A nanobody against a NUDIX domain protein

The binder covered a patch of a NUDIX domain-containing protein from the Terrabacteria group, made up of a proline- and tryptophan-bearing loop near the amino terminus, a largely nonpolar stretch of strands and an adjoining charged loop. Every structure and binding effect described here was computed, and none was measured.

Target sequence: MKQLVKIQRDIPWLPKPGEGRIYITDEIPANGTCASAFGFVFQGDQVLLTRLRNRDWDIPGGVIDPGETPEQAAVREVWEETYAHVEIIEPIGIQELELFGPKPERYKWPYPLSVQVYYLCRLVELCPFEATDESFERGFFGPAEARRVPTMVNHDAMYEEGLRRVLKLRG

Starting nanobody: QVQLQESGGGLVQAGGSLRLSCAASGNIRSIDAMGWYRQAPGKEREFVAGIFGDDTNYADSVKGRFTISRDNAKNTVYLQMNSLKPEDTAVYYCAAGELPRLSPYWGQGTQVTVSS

Numbering is sequential along each chain, with no antibody scheme. Initially, several binder residues surrounded target Trp13, while Arg101 in the binder's CDR3 loop formed salt bridges with target Asp58 and Glu81. Each mutant was built on and compared with the baseline, the best design so far, and only a predicted gain carried its changes forward.

1. The mutant p.Gly97Arg + p.Ser103Asp left predicted binding about the same. In CDR3, Arg97 packed against target Trp13, which glycine had only grazed. Binder Asp103 kept serine's hydrogen bonds and added a salt bridge to target Arg55, but lay near target Asp56 and Asp58, so attraction and repulsion may have cancelled.

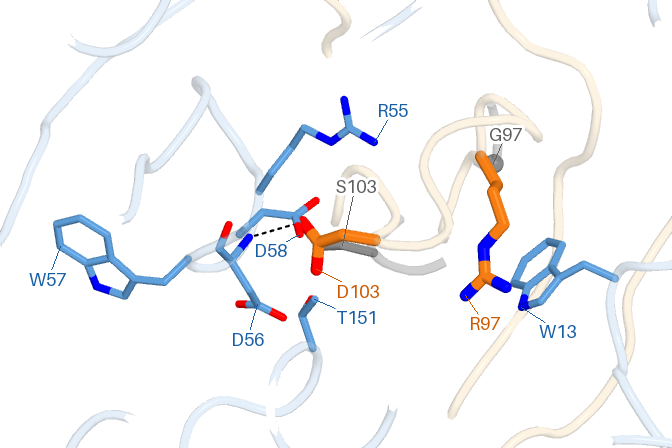
The changes p.Gly97Arg + p.Ser103Asp are shown with old side chains gray, new ones orange and target residues, including Trp13, Arg55 and Asp58, blue. The close-ups each come from a single predicted structure, whose polar contacts are dashed; only those that persist from model to model count as bonds in the text.

2. Combining p.Leu102Ile + p.Ser103Asp gave a predicted loss. Binder Leu102 had contacted target Asn154 and made a backbone hydrogen bond to Trp13; isoleucine lay against target Gln95 instead. Binder Asp103 found hydrogen bonds to target Thr151 and Asn154 but sat near the like-charged Asp58, and framework Trp106 lost its backbone pairing with target Asn54.

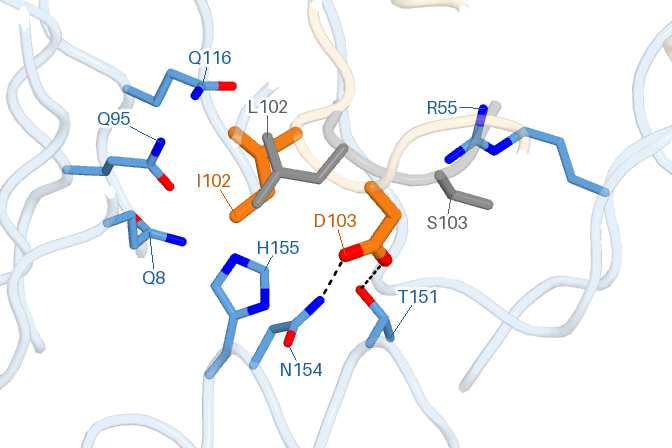
Target Arg55, Gln95 and Asn154 are drawn with p.Leu102Ile + p.Ser103Asp.

3. With p.Phe52Tyr + p.Leu102Tyr, the prediction hardly moved. In CDR2, Tyr52 retained target Trp13 and Pro15 and exchanged target Tyr107 for Pro104. Binder Tyr102 added packing against target His155 but gave up the backbone bond to Trp13, apparently an even trade.

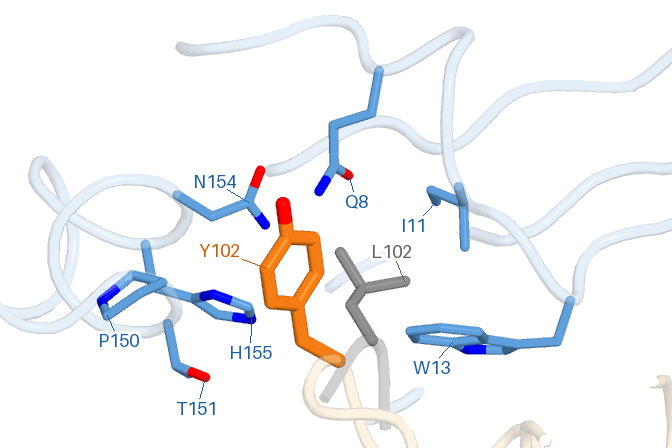
The change p.Leu102Tyr appears with target Trp13, Asn154 and His155.

4. The pair p.Asp54Ser + p.Pro104Leu produced a predicted gain and became the baseline. Serine in CDR2 removed a negative charge near target Glu105, plausibly easing repulsion. In CDR3, Leu104 packed against target Trp13 as proline had, while supplying a backbone NH that proline lacks. Either change could have been responsible.

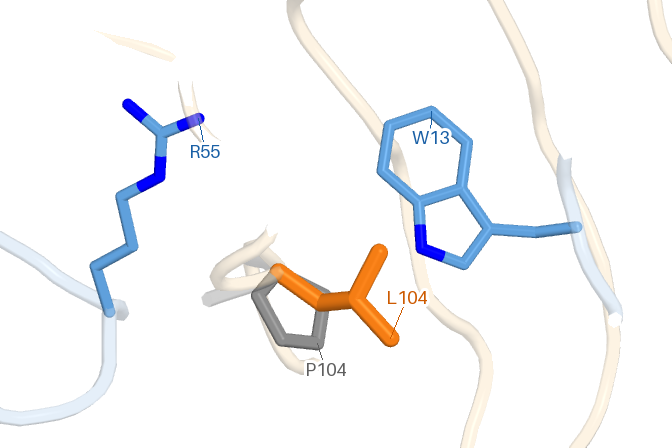
Target Trp13 and Arg55 accompany p.Pro104Leu.

5. A predicted loss followed p.Gly97Met + p.Leu99Phe. Binder Met97 pressed against target Trp13, where glycine had left room. Binder Leu99 had touched target Trp13, Leu14, Tyr107 and Trp109; phenylalanine kept only Trp109 and added Leu97. Enlarging both CDR3 residues together may have crowded the loop.

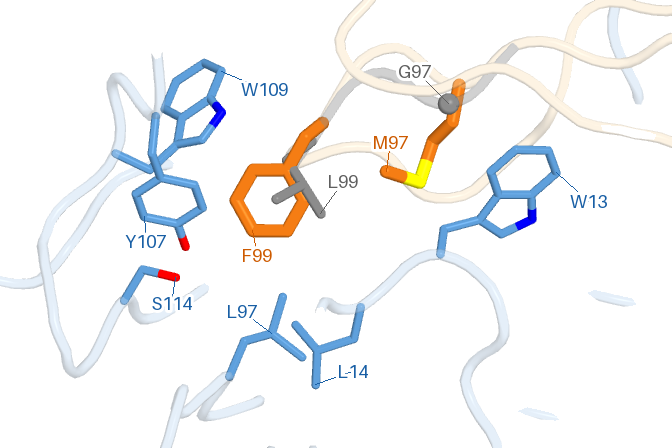
This view shows p.Gly97Met + p.Leu99Phe with target Trp13, Leu97 and Trp109.

6. For p.Phe52Leu + p.Pro100Leu, predicted binding was essentially unchanged. Binder Leu52 kept only target Pro15 from phenylalanine's broad footprint. In CDR3, Leu100 added target Ala35 but lost proline's backbone hydrogen bond to target Gln116. New contacts elsewhere, including binder Gln1 against target Leu52, may have compensated.

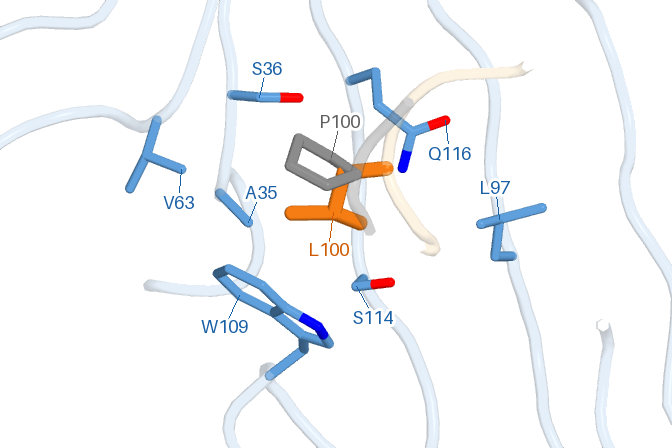
The change p.Pro100Leu is drawn with target Ala35, Ser36 and Gln116.

7. Introducing p.Phe52Tyr + p.Arg101Tyr led to a predicted loss. Binder Tyr101 rested against target Phe38 and Gly62, without arginine's salt bridges to Asp58 and Glu81 or its bonds to the target backbone. This acidic site probably prefers a cation, although binder Tyr52 also shed contacts, including target Trp13.

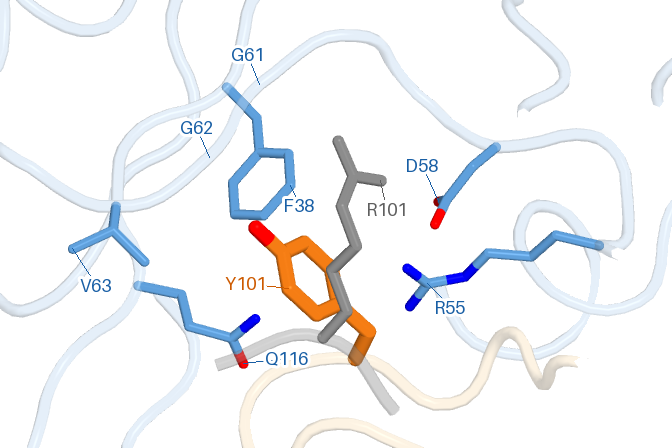
Target Phe38, Asp58 and Gly62 are shown around p.Arg101Tyr.

8. The mutant p.Phe52Leu + p.Leu99Phe brought a predicted gain and was carried forward. Binder Leu52 covered less surface but held target Trp13 and Pro15. Binder Phe99 retained target Trp13 and Trp109 and traded Leu14 and Tyr107 for Ala35, Val63 and Leu97, nonpolar surroundings suited to a ring. Both changes had appeared before without a gain, so their value seemed to depend on their partners.

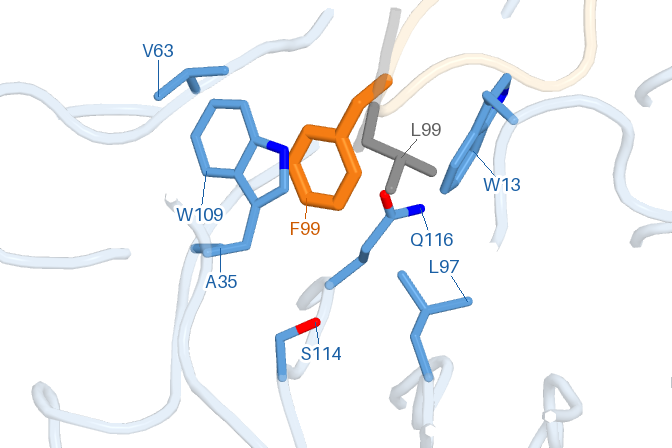
The change p.Leu99Phe appears among target Trp13, Ala35, Val63 and Trp109.

9. For p.Gly53Ala + p.Pro100Leu, the result was a predicted loss. Ala53 in CDR2 merely brushed the target, which glycine had not steadily touched. Binder Leu100 abandoned proline's seat on target Ser36, Phe38, Gly62 and Val63 for Ala35 and Trp109. Binder Phe99 already used those residues, perhaps explaining why leucine had been tolerated beside the earlier Leu99.

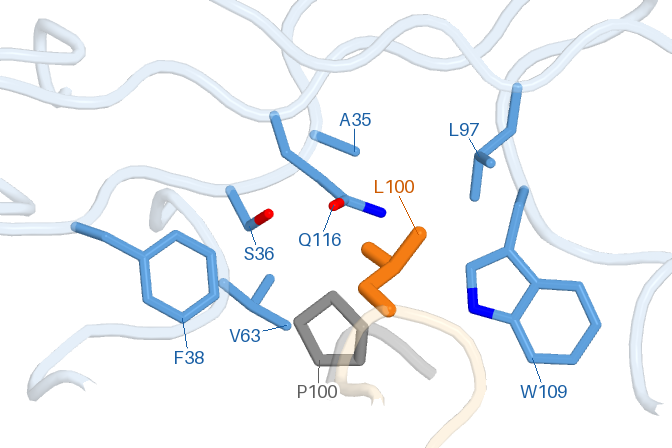
Target Ala35, Phe38 and Trp109 are drawn with p.Pro100Leu.

10. A large predicted loss came with p.Ala33Ile + p.Pro100Leu. Binder Leu100 again lacked proline's contacts with target Phe38, Gly62 and Val63. In CDR1, Ile33 kept target Trp13 but lost Pro12, while binder Asp32 and Leu52 came off Trp13. The branched side chain may have been too bulky there.

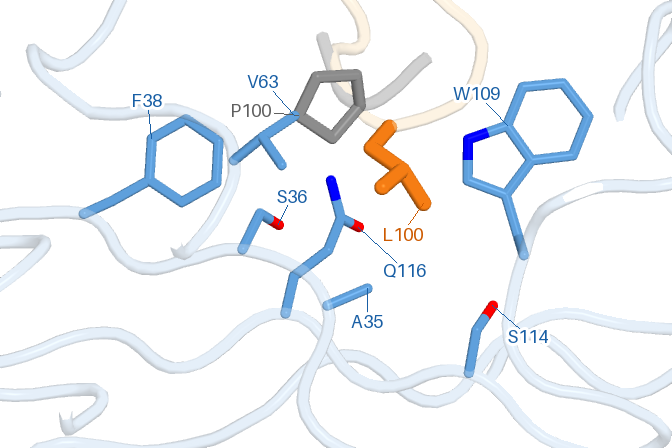
This view shows p.Pro100Leu with target Ser36, Val63 and Gln116.

11. The changes p.Leu102Thr + p.Ser103Gly caused a large predicted loss. Binder Leu102 had packed against target Ile11, Asn154 and His155, and binder Ser103 had hydrogen-bonded to target Arg55 and Asp58. The mutant could not be placed reliably, so reduced packing and a floppier loop were only possible explanations.

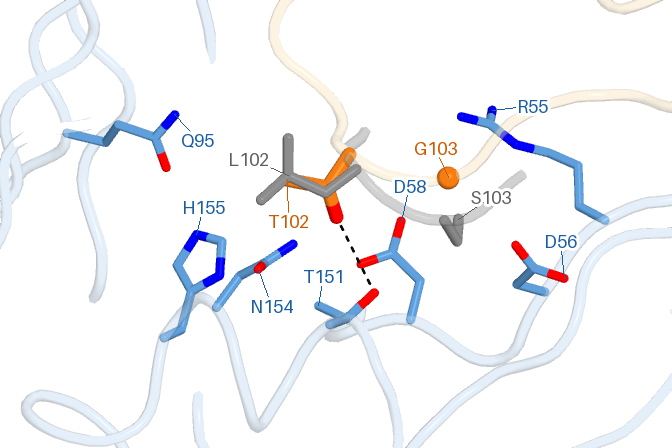
Target Arg55, Asp58 and His155 accompany p.Leu102Thr + p.Ser103Gly.

12. With p.Glu98Asp + p.Tyr105Asp, the predicted loss was large. Both CDR3 aspartates formed salt bridges with target Arg55, as glutamate had, but tyrosine's packing against target Leu52, Asn54 and Arg55 disappeared and the binder shifted. Extra charge pairing apparently could not replace the ring, the longer acid, or both.

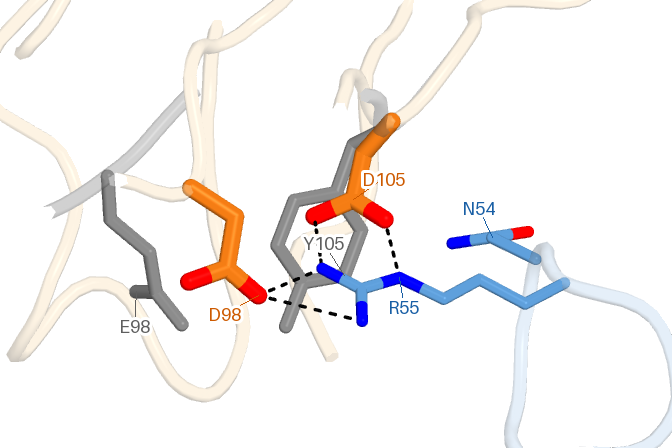
The changes p.Glu98Asp + p.Tyr105Asp appear beside target Asn54 and Arg55, with the old binder superposed on the new pose.

13. Making p.Gly53Ala + p.Arg101Lys yielded a predicted gain, and both changes joined the baseline. Binder Ala53, like glycine, made no persistent contact. Binder Lys101 kept the salt bridge to target Glu81 and the bond to Gly61, lost those to Asp58 and Ile59, and packed against Phe38. It also avoided arginine's close approach to target Arg55, which may have relieved repulsion, though neither change was tested alone.

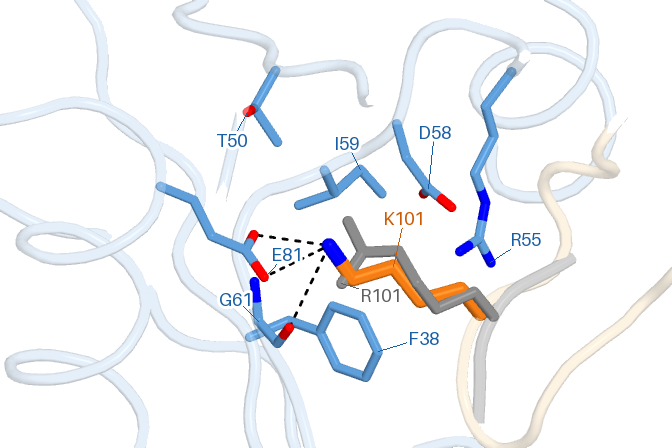
Target Phe38, Arg55, Asp58 and Glu81 are shown around p.Arg101Lys.

14. The pair p.Leu102Tyr + p.Leu104Pro gave a large predicted loss. Binder Tyr102 exchanged target Ile11 for Thr151 and made a backbone bond to target Asp58. Binder Leu104 had by now paired its backbone with target Asp56, and proline, lacking an amide hydrogen, lost that bond. Since tyrosine had been tolerated in mutant 3, proline was the likelier, though unproven, cause.

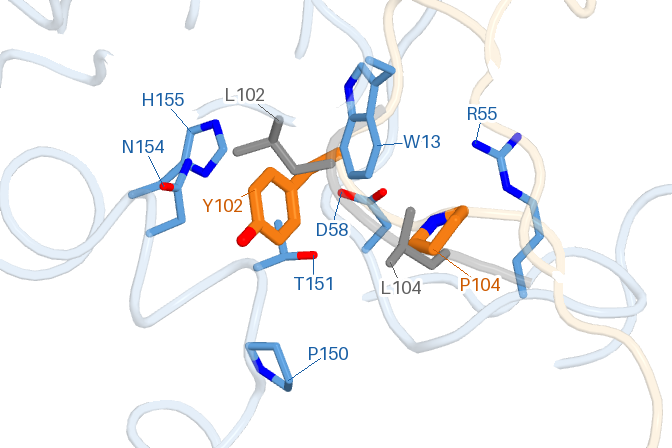
This view shows p.Leu102Tyr + p.Leu104Pro with target Arg55, Asp58 and Thr151.

15. A large predicted loss resulted from p.Asp32Glu + p.Leu104Ile. In CDR1, the longer acid left target Trp13 for Trp109. Binder Ile104 touched target Trp13 but no longer paired with Asp56, and the whole binder moved. Branching close to the backbone may have disfavored that pairing.

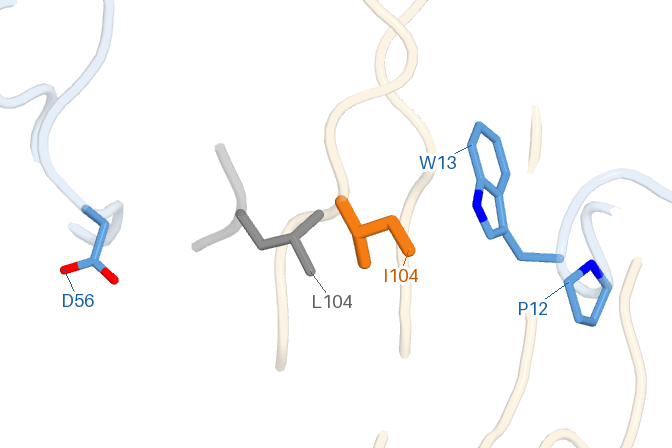
The change p.Leu104Ile is drawn with target Pro12, Trp13 and Asp56.

16. The mutant p.Asp32Leu + p.Ala33Val showed a large predicted loss. Both CDR1 residues still touched target Trp13, but valine lacked alanine's contact with target Pro12, and binder Leu52 came off Trp13. Crowding would fit mutant 10 too, although these modest contact differences did not explain the size of the loss.

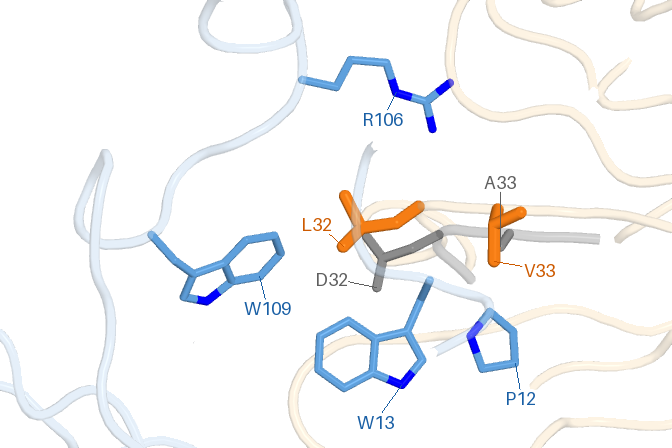
Target Pro12, Trp13 and Trp109 accompany p.Asp32Leu + p.Ala33Val.

17. For p.Leu52Phe + p.Pro100Ala, the prediction was a large loss. Binder Phe52 added target Tyr107 and Trp109 to leucine's contacts. Binder Ala100 retained only target Val63, losing Ser36, Phe38, Gly62 and the backbone bond to Gln116. Proline's ring probably supplied both a close fit and a restrained backbone.

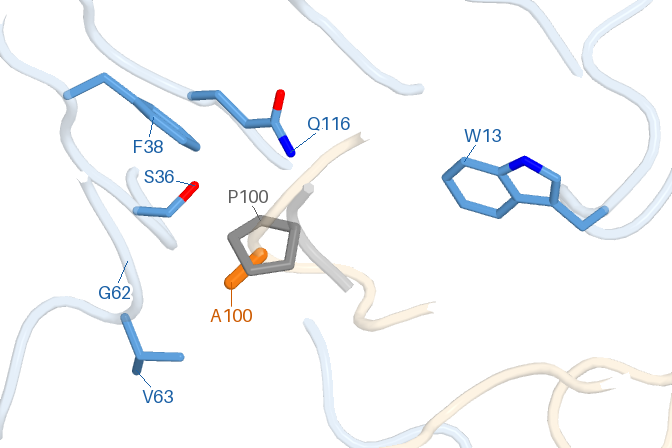
The change p.Pro100Ala appears with target Phe38, Val63 and Gln116.

18. Combining p.Gly97Arg + p.Pro100Ser produced a large predicted loss. Binder Ser100 only skimmed target Ser36 and Phe38, where proline had packed. Binder Arg97 leaned on target Trp13, which glycine had scarcely reached, while binder Asp32, Ala33 and Phe99 all left that ring as the pose changed. Displacement by arginine and the loss of proline could both have contributed.

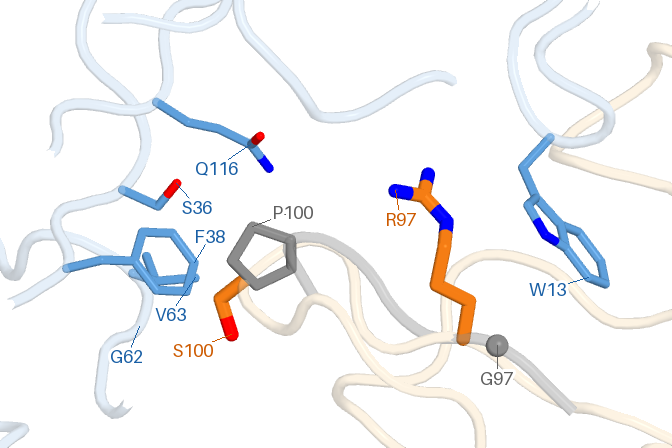
Target Trp13, Ser36 and Phe38 are drawn with p.Gly97Arg + p.Pro100Ser.

The best design overall was mutant 13, carrying p.Phe52Leu + p.Gly53Ala + p.Asp54Ser + p.Leu99Phe + p.Arg101Lys + p.Pro104Leu. It showed a large predicted gain over the start, with a confidently modelled interface.

Final nanobody: QVQLQESGGGLVQAGGSLRLSCAASGNIRSIDAMGWYRQAPGKEREFVAGILASDTNYADSVKGRFTISRDNAKNTVYLQMNSLKPEDTAVYYCAAGEFPKLSLYWGQGTQVTVSS

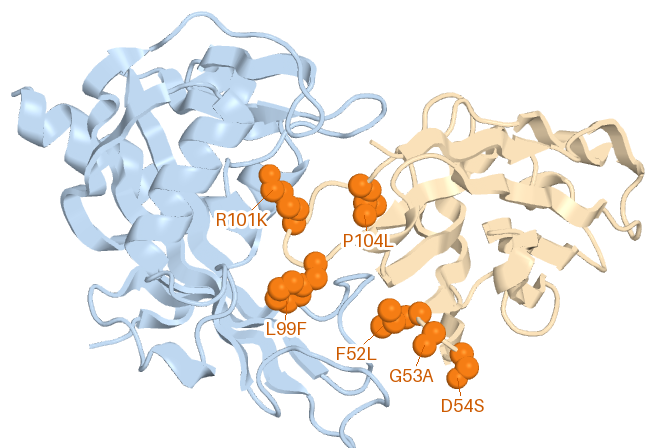
The whole final complex is shown with the target pale blue, the binder pale orange and side chains that differ from the start as orange spheres.

The predictions favored an interface carried mainly by CDR3, though paired changes made each preference an inference. On the nonpolar side, they favored an aromatic ring at binder position 99 against target Trp13 and Trp109, proline at 100 against the target's strands, and leucine at 102. Binder Asp32, Ala33 and Leu52 completed the packing around target Trp13, with binder Gly97 leaving room and a neutral residue at binder position 54 avoiding repulsion from target Glu105.

On the charged side, they favored a cation at binder position 101, with lysine reaching target Glu81 in the best design. Binder Glu98, Ser103 and Tyr105 engaged target Arg55, while the backbones of binder Leu104 and Trp106 paired with the same target loop. The changes to avoid, according to the predictions, were added bulk at binder position 33, replacing Pro100 once Phe99 was present, removing the charge at 101, shrinking 102 and 103 together, proline or isoleucine at 104, and paired aspartates at 98 and 105.